Side-chain swaps in an antibody Fv modelled against a YCII-related domain

The starting design is an antibody Fv that lies across a helical stretch and a neighbouring strand of its target, a YCII-related domain-containing protein from Actinomycetes. All structures and binding effects here are model predictions, and experiments might show otherwise.

Target sequence: MRYMILISTDADAAKQWDEDPTVFDDAHRRLSIELQRTGELVDGNELDPDDATVIGTHRGQVLSMRGPFTEGVEVVGGYYVVDVAAQERAVEIAGMLAETRFSPVEIRRLMH

Starting design: VH: QVQLVQSGAEVKKPGASVKVSCKASGYTYTRRARHWVRQAPGQGLEWMGEIYLKAGTTNYNEKFKSRVTMTRDTSTSTVYMELSSLRSEDTAVYYCARTNSNFALALWGQGTTVTVSS VL: DIQMTQSPSSLSASVGDRVTITCRASQGIYNFLAWYQQKPGKAPKLLIYSISRLQTGVPSRFSGSGSGTDFTFTISSLQPEDIATYYCQQQVSYPLTFGQGTKLEIK

Predicted structure:
């Protein structure tokens, strides 16, 4: 089963990262090593929190806006896609991220 | 449009020190470490160490640890590498570089030539 | 320290040729492998990271493959502007280390 792990960031999480960046980098490196060892890593990347464009329609017209889809202060800053035996393993993987201590990490199952 | 702009060429005597600067120009701060890599004439690339701009955290190659100091100025987005007790084999081009999210060196400064001669 | 060994040290090829460069790590490095191009008098340029991912703006004729300790960099159809020295690099552990380089010339 494949899951997407969505990593959010906000001002508080960004401050923690700026204070101790090696903790975050080390956690991502260790997670990547673990997932490669087990064959669970499908994909992962960092997303530019400052470069989001939202496309929608209003009264039959396509509109394009800069900024995240939600109006909250949290922005998706990265993701992993993992291939795991059960959701519990995806939860364990998300728990290995340093970001999880400071902001929500969302897990969604891929339909295919 | 982020660029890494380094200080100009230096000529030094053995036993002196050199301090090279690397300023990020452009808009976006990144949380990626800035690295220093050197290349002696006709030789390959050699990693010297890294520094994080805001935290000031450093990791040095043991080969240089006793002679290298990396510092930063967060207000100007500038990092510095100082190499002391210079020897003739320290003659090289010194590059600063920044990683992407996969730890590869995605952005490079233009290089700074340091010549150590008696 | 992880040693990175490239082969060959130099090669000559014609425009349109398929060019292959190999890189061997002294121990497993997972996908923490990048390839750089350096033209004379210029800074290195990242071409490929995570074994096989193209950096933004890099032409699709460049590719990478491999696993474990053995990695391959390929130019599918050599172009005149590909004259350079190519380096592999590991980022799995400190100190970060590069291969010795492969000088590519065009006949």
């Amino acid at each position: 089963m494949r899951y997407m792990i969505l990593i959010s960031t906000d001002a508080d999480a960004a401050k923690q990262w700026d204070e101790d960046p090696t903790v975050f980098d080390d956690a991502h490196r260790r997670l990547s090593i673990e997932l490669q060892r087990t064959g669970e890593l499908v994909d992962g990347n960092e997303l530019d929190p400052d470069d989001a464009t939202v496309i929608g329609t209003h009264r039959g017209q396509v509109l394009s806006m800069r900024g995240p889809f939600t109006e909250g202060v949290e922005v998706v800053g990265g993701y992993y896609v993992v291939d795991v035996a059960a959701q519990e393993r995806a939860v364990e993987i998300a728990g290995m991220l340093a970001e999880t201590r400071f902001s929500p990490v969302e897990i969604r199952r891929l339909m295919h | 449009q982020v660029q890494l702009v380094q200080s100009g060429a230096e000529v030094k005597k053995p036993g002196a020190s050199v301090k090279v600067s690397c300023k990020a120009s452009g808009y976006t701060y990144t949380r990626r470490a800035r690295h220093w890599v050197r290349q002696a004439p006709g030789q390959g690339l050699e990693w010297m160490g890294e520094i994080y701009l805001k935290a000031g955290t450093t990791n040095y190659n043991e080969k240089f640890k006793s002679r290298v100091t990396m510092t930063r100025d967060t207000s100007t987005s500038t990092v510095y590498m100082e190499l002391s007790s210079l020897r003739s084999e320290d003659t090289a081009v010194y590059y600063c570089a920044r990683t992407n999210s996969n730890f590869a060196l995605a952005l490079w400064g233009q290089g700074t030539t340091v010549t150590v001669s008696s | 320290d992880i040693q990175m060994t490239q082969s060959p040290s130099s090669l000559s090829a014609s425009v349109g040729d398929r060019v292959t460069i190999t890189c061997r790590a002294s121990q497993g490095i997972y996908n923490f492998l990048a390839w750089y191009q350096q033209k004379p008098g210029k800074a290195p340029k990242l071409l490929i990271y995570s074994i096989s991912r193209l950096q933004t703006g890099v032409p699709s004729r460049f590719s990478g493959s491999g696993s474990g300790t053995d990695f391959t960099f390929t130019i599918s159809s050599l172009q005149p502007e590909d004259i350079a020295t190519y380096y592999c690099q590991q980022q799995v552990s400190y100190p970060l280390t590069f291969g010795q380089g492969t000088k590519l010339e065009i006949k």

Numbering runs sequentially along each chain. Binder residues carry the prefix VH or VL, and all others belong to the target.

VH faces mostly acidic surface. In CDR-H1, VH Arg31 rests against Ala14 and Trp17 and forms a salt bridge with Asp18, while VH Arg32 pairs with Asp25 and Glu46. In CDR-H2, VH Lys54 also pairs with Asp18, and VH Tyr52, VH Ala55 and VH Thr57 cover the helix around Pro21 and Thr22. CDR-H3 spans strand and helix through VH Ser101 and VH Phe103. VL Tyr30, VL Asn31 and VL Phe32 follow the helix from Arg29 to Gln36, and VL Arg53 reaches Asp43. Each round is compared with the reference, the best design so far.

Round 1 makes VH Lys54Ala + VH Ser101Thr + VL Tyr30Met. As a variant of the reference, this is predicted to be a much weaker binder. The old side chains supplied, respectively, a salt bridge to Asp18, a hydrogen bond to Asn45 and an aromatic surface against Ile33 and Gln36. The variant cannot be placed reliably, so its contacts are unknown and no one swap can be blamed.

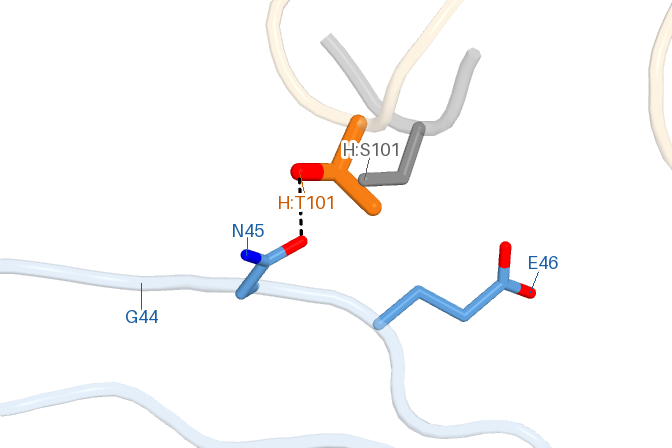
VH Ser101Thr beside target Gly44, Asn45 and Glu46, with the old side chain gray, the new one orange and target residues blue. Each close-up shows one of several predicted models, with close polar atoms joined by dashes; the description keeps to bonds found in a majority of the models.

In round 2, VH Lys54Leu + VL Tyr30Leu leaves predicted affinity greatly diminished versus the reference. Again no dependable pose emerges. Leucine offers no charge to Asp18 and no flat ring to Ile33 and Gln36, and either loss could matter.

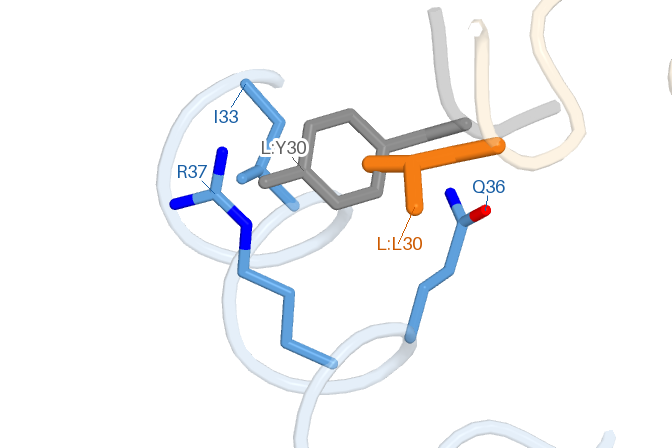
VL Tyr30Leu beside target Ile33, Gln36 and Arg37.

Round 3 turns to VH Arg31Leu + VH Phe103Tyr + VL Tyr30His. The set is predicted to hurt binding severely, and its placement is uncertain. It removes a positive partner of Asp18, adds a hydroxyl to the ring lying against Asp25 and Arg29, and offers Ile33 a smaller, more polar ring. These effects cannot be separated.

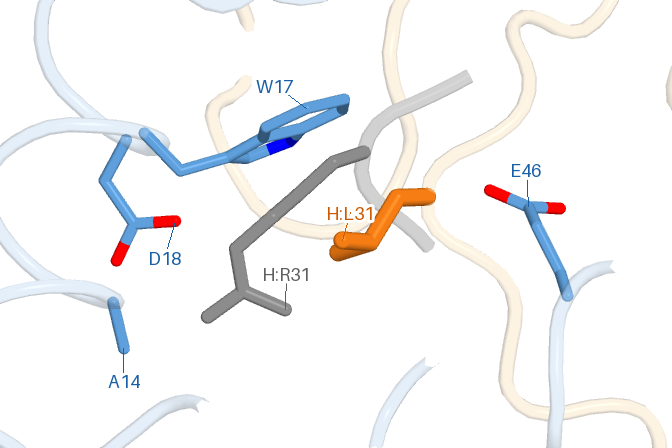
VH Arg31Leu beside target Ala14, Trp17, Asp18 and Glu46.

The round 4 variant, VH Thr28Tyr + VH Ala55Val + VH Phe103Met, is a far weaker binder in the model, with no settled pose. VH Thr28 had no lasting target contact. Valine may crowd Pro21 where alanine fitted, or methionine may replace the ring against Arg29 poorly, but neither explanation is tested alone.

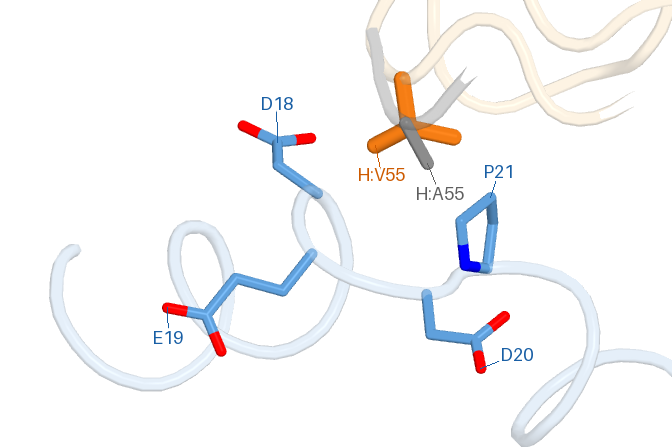
VH Ala55Val beside target Asp18, Glu19, Asp20 and Pro21.

With VH Tyr52Trp + VL Gln91Ser in round 5, predicted affinity improves over the reference. Tryptophan covers Pro21, Thr22 and Asp25 as tyrosine did, though without the hydrogen bond to Asp25, and its broader ring plausibly suits the proline surface. In CDR-L3, where glutamine only brushed Arg29, the backbone of VL Ser91 now hydrogen-bonds to it. Elsewhere, VH Arg31 gives up Ala14 and its Asp18 salt bridge for a hydrogen bond to Thr9, and VH Phe103 exchanges Asp25 for His28. The swaps share the credit, and both enter the reference.

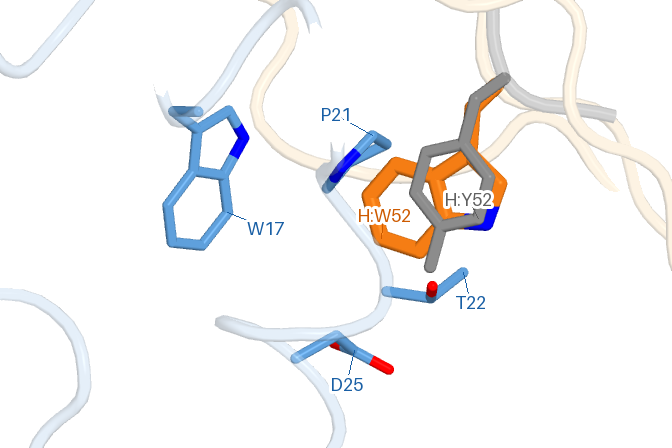
VH Tyr52Trp beside target Trp17, Pro21, Thr22 and Asp25.

Round 6 takes up VL Ser91Val, which is expected to hurt binding. The backbone hydrogen bond to Arg29 survives, so the contacts do not explain the loss. A small polar side chain may suit the loop better than a branched hydrophobic one, and serine stays.

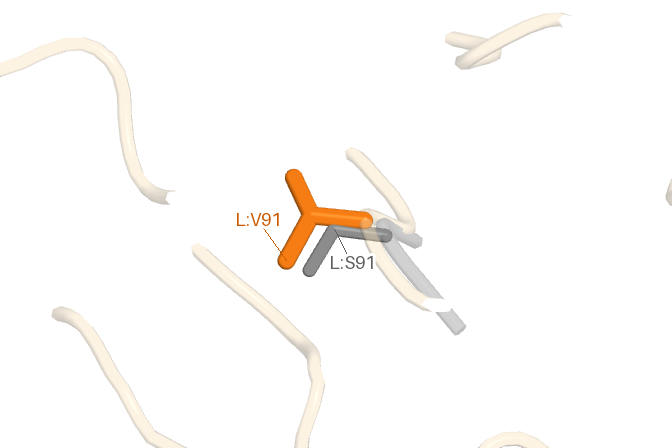
VL Ser91Val, with no target residue close enough to be drawn.

In round 7, VH Arg32Ile + VH Ser101Trp + VL Tyr94Phe yields a weaker predicted binder than the reference. Isoleucine abandons the salt bridge to Glu46. Tryptophan spreads over His28, Gly44, Asn45, Glu46 and Tyr80 and hydrogen-bonds to the Gly44 backbone, but serine's bonds to Asn45 and the Glu46 backbone disappear. VL Phe94, like the tyrosine, is at the fringe, and VH Arg31 loses Thr9. The added surface seems not to repay the lost polar pairings.

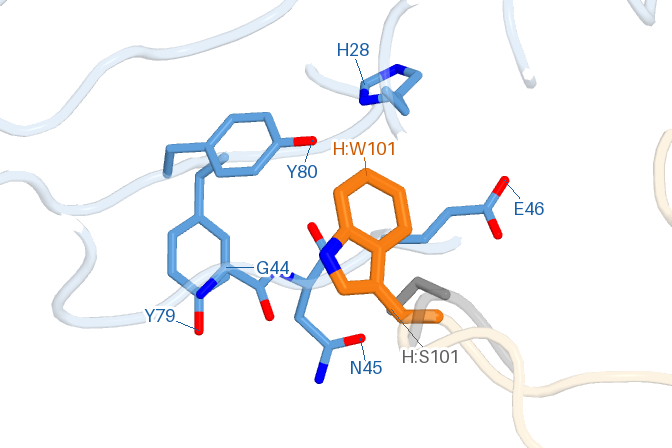
VH Ser101Trp beside target His28, Gly44, Asn45, Glu46, Tyr79 and Tyr80.

After VH Asn102His in round 8, computed affinity is higher than that of the reference. This CDR-H3 asparagine only grazed Gly44, whereas histidine hydrogen-bonds to the Gly44 backbone and lies against Asn45. A polar ring probably suits this strand because it can both cover it and bond to its exposed backbone. The swap is carried forward.

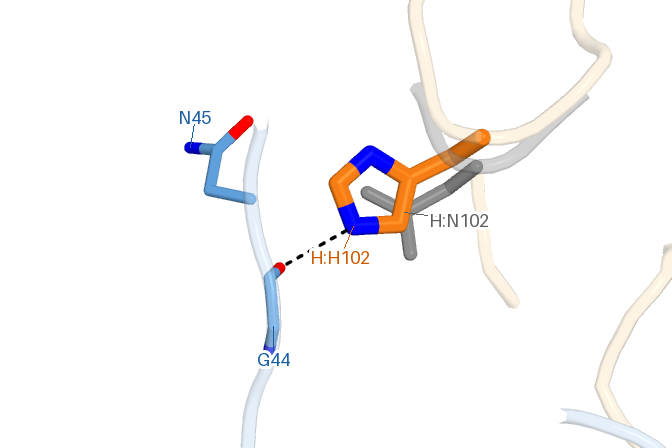
VH Asn102His beside target Gly44 and Asn45.

Round 9 concerns VH Thr57Ile, which is predicted to leave binding about unchanged. Threonine by now makes only glancing contact with Thr22, and isoleucine settles against Pro21. This peripheral hydrophobic contact apparently adds little, and the reference stands.

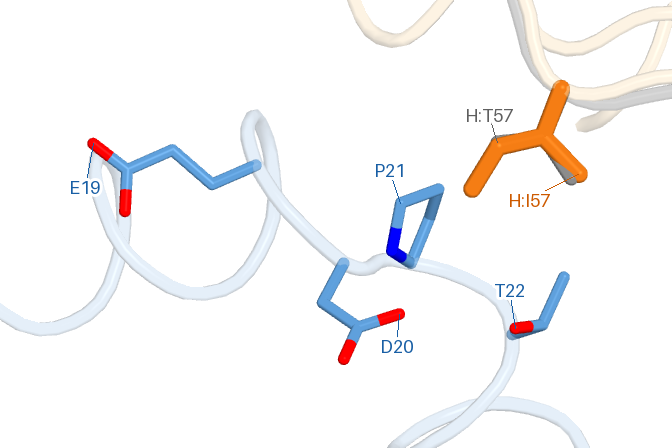
VH Thr57Ile beside target Glu19, Asp20, Pro21 and Thr22.

Relative to the reference, round 10's VH Arg31Phe + VL Tyr30Trp is modelled as a much weaker binder. Arginine had hydrogen-bonded to Thr9 and rested on Trp17, while phenylalanine merely skims Glu46. Tryptophan keeps tyrosine's contacts with Ile33, Gln36 and Arg37. VH Tyr29 also loses a hydrogen bond to Glu46, and VL Val92 loses touch with Ile33. The arginine's removal is the more visible cause, though the larger VL ring may contribute.

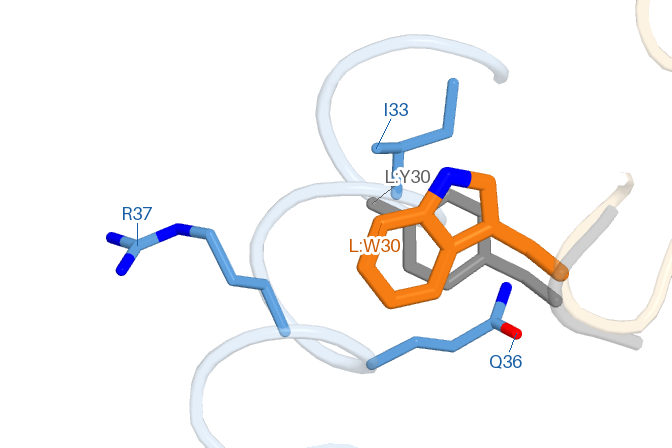
VL Tyr30Trp beside target Ile33, Gln36 and Arg37.

In round 11, VH Thr99Arg retains roughly the predicted affinity of the reference. Threonine had no lasting contact. Arginine reaches from CDR-H3 to form a salt bridge with Asp25, but it also approaches the positive Arg29, and VH Phe103 loses His28. Gain and cost may cancel, and the swap is not adopted here.

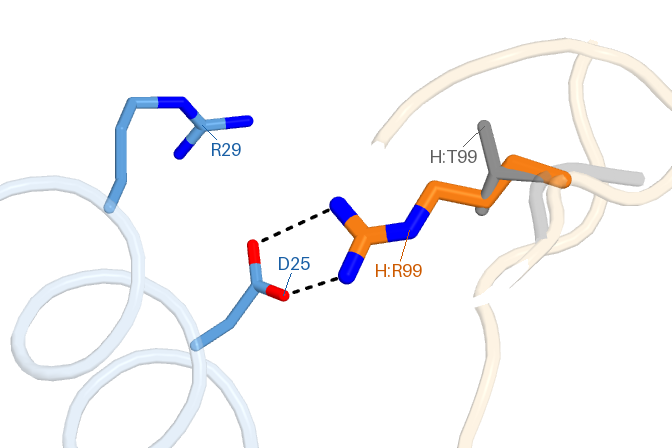
VH Thr99Arg beside target Asp25 and Arg29.

Round 12 examines VH Arg32His. It makes little difference to modelled binding, and the reference is unchanged. The salt bridge to Glu46 becomes a hydrogen bond, suggesting that a polar partner suffices there without a full positive charge.

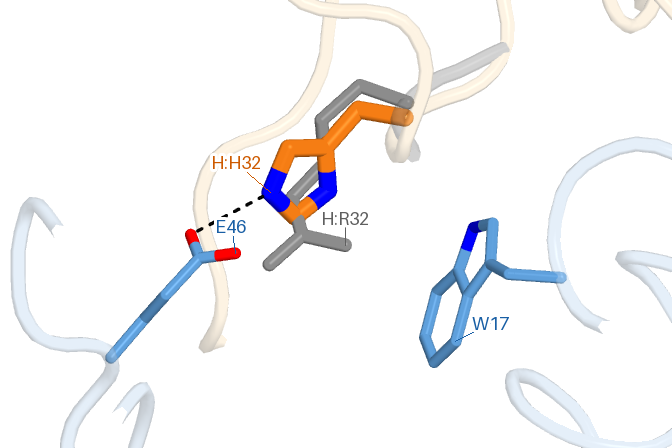
VH Arg32His beside target Trp17 and Glu46.

The round 13 variant, VL Phe32Gly, is expected to bind far more weakly than the reference. The CDR-L1 ring lay against Arg29 and Ile33, and without it no reliable pose is found. Because the swap stands alone, it marks this residue as a likely anchor, although glycine may also loosen the loop.

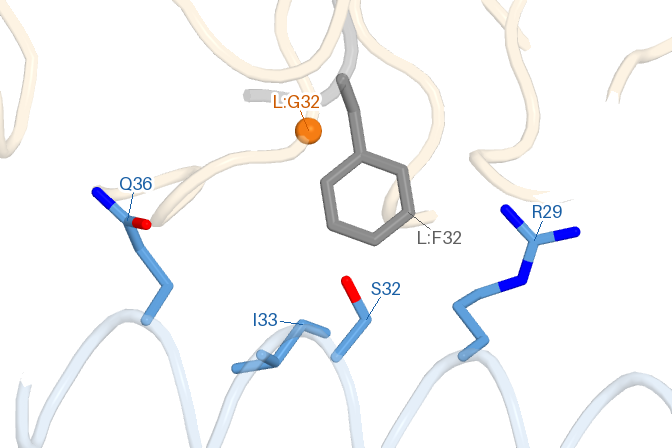
VL Phe32Gly beside target Arg29, Ser32, Ile33 and Gln36.

For VH Lys54Gly + VL Tyr30Asn + VL Phe32His in round 14, predicted affinity falls far below the reference. The pose is unresolved. The set removes the charge facing Asp18 and puts smaller, more polar groups in place of both rings around Ile33, plausibly weakening both ends of the interface.

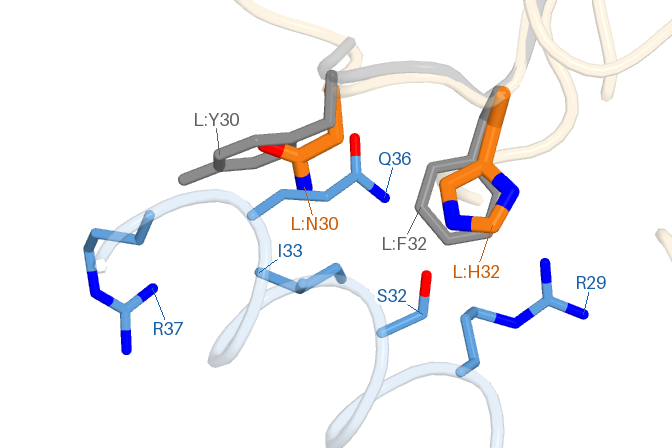
VL Tyr30Asn + VL Phe32His, laid onto the earlier design's pose, beside target Arg29, Ser32, Ile33, Gln36 and Arg37.

Round 15 brings VH Ala55Asn + VL Phe32Asp. The pair is predicted to hurt binding greatly and leaves no trustworthy pose. Aspartate could in principle pair with Arg29, but it cannot replace a ring against Ile33. Asparagine likewise brings polarity and bulk to the nonpolar Pro21.

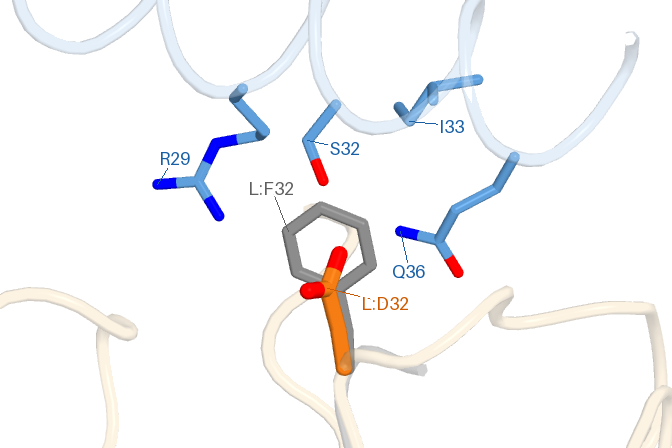
VL Phe32Asp, laid onto the earlier design's pose, beside target Arg29, Ser32, Ile33 and Gln36.

In round 16, VH Ala55Leu + VH His102Ala + VL Phe32Tyr gives a much weaker predicted binder, again without a definite placement. Alanine discards the ring that engaged Gly44 and Asn45, while leucine enlarges the residue at Pro21 and tyrosine adds a hydroxyl near Arg29 and Ile33. Only the histidine has shown its worth in isolation.

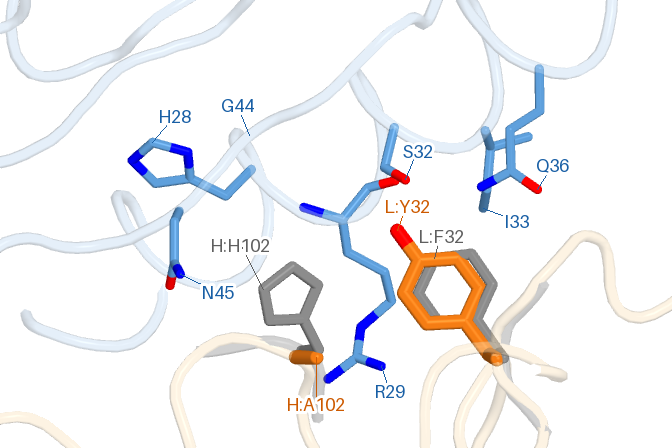
VL Phe32Tyr + VH His102Ala, laid onto the earlier design's pose, beside target His28, Arg29, Ile33, Gly44 and Asn45.

With VH Arg32His + VH Thr57Ile + VH Thr99Arg in round 17, predicted affinity rises above the reference, although each swap was neutral alone. Histidine hydrogen-bonds to Glu46, isoleucine now rests on Thr22, and arginine bridges to Asp25, still close to Arg29. VH Tyr29 loses Glu46, and VH Ser101 loses its bond to Asn45. The contacts do not clearly explain the gain. Possibly the new arginine is better accommodated once the CDR-H1 arginine is gone, which would relocate a positive charge instead of adding one. All three swaps enter the reference.

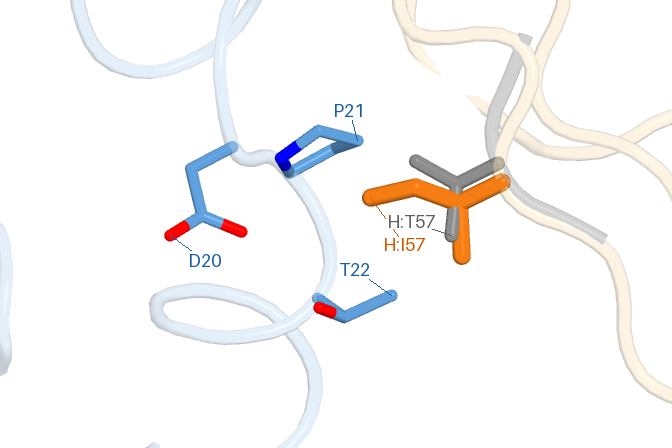
VH Thr57Ile beside target Asp20, Pro21 and Thr22.

Round 18 considers VH Tyr27Trp + VL Tyr30Glu + VL Phe32Tyr. The combination is expected to hurt binding severely, and no firm pose results. VH Tyr27 only brushed Asp50, so the altered VL rings are likelier causes. Glutamate might complement Arg37, but it strips aromatic cover from Ile33 and Gln36.

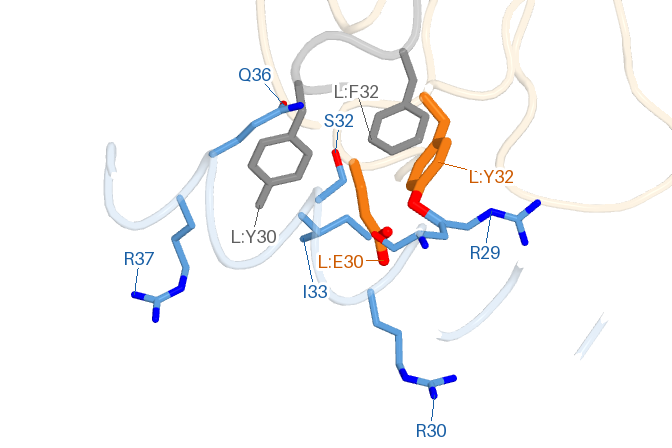
VL Phe32Tyr + VL Tyr30Glu beside target Arg29, Arg30, Ser32, Ile33, Gln36 and Arg37.

The best design overall is that of round 17, which differs from the start by VH Arg32His + VH Tyr52Trp + VH Thr57Ile + VH Thr99Arg + VH Asn102His + VL Gln91Ser. Its interface is modelled with confidence, and its predicted binding is far better than at the start.

Final design: VH: QVQLVQSGAEVKKPGASVKVSCKASGYTYTRHARHWVRQAPGQGLEWMGEIWLKAGITNYNEKFKSRVTMTRDTSTSTVYMELSSLRSEDTAVYYCARRNSHFALALWGQGTTVTVSS VL: DIQMTQSPSSLSASVGDRVTITCRASQGIYNFLAWYQQKPGKAPKLLIYSISRLQTGVPSRFSGSGSGTDFTFTISSLQPEDIATYYCQQSVSYPLTFGQGTKLEIK

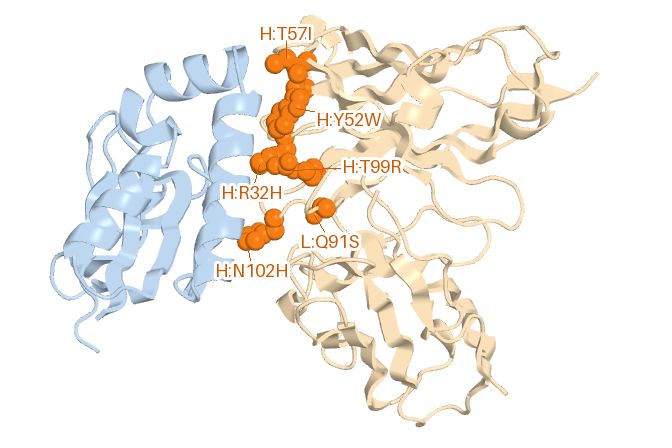
The whole final complex, with the target pale blue, the binder pale orange and side chains that differ from the start as orange spheres.

Along the helix from Arg29 to Arg37, the predictions favor aromatic cover from VL Phe32, VL Tyr30 and VH Phe103, with hydrogen bonds from VL Asn31 to Gln36 and from VL Tyr94 and the backbone of a small VL Ser91 to Arg29. Around Pro21 and Thr22 they favor the broad VH Trp52, the small VH Ala55 and, in combination, VH Ile57. On the strand they favor polar partners: VH His102 at the Gly44 backbone, and VH His32 and VH Ser101 at Glu46. Positive side chains meet the acidic residues, with VH Lys54 at Asp18, VH Arg99 at Asp25, VL Arg53 at Asp43, and VH Arg31 at Glu46 while it also rests on Trp17.

The predictions most directly disfavor removing the ring of VL Phe32 or replacing VL Ser91 with valine. Every variant altering VH Arg31, VH Lys54, VH Ala55, VH Phe103 or VL Tyr30 also fares much worse, though always alongside other swaps. Overall, they favor keeping the rings on the helix and the partners of the acidic residues, and avoiding bulk that comes at the cost of polar pairings.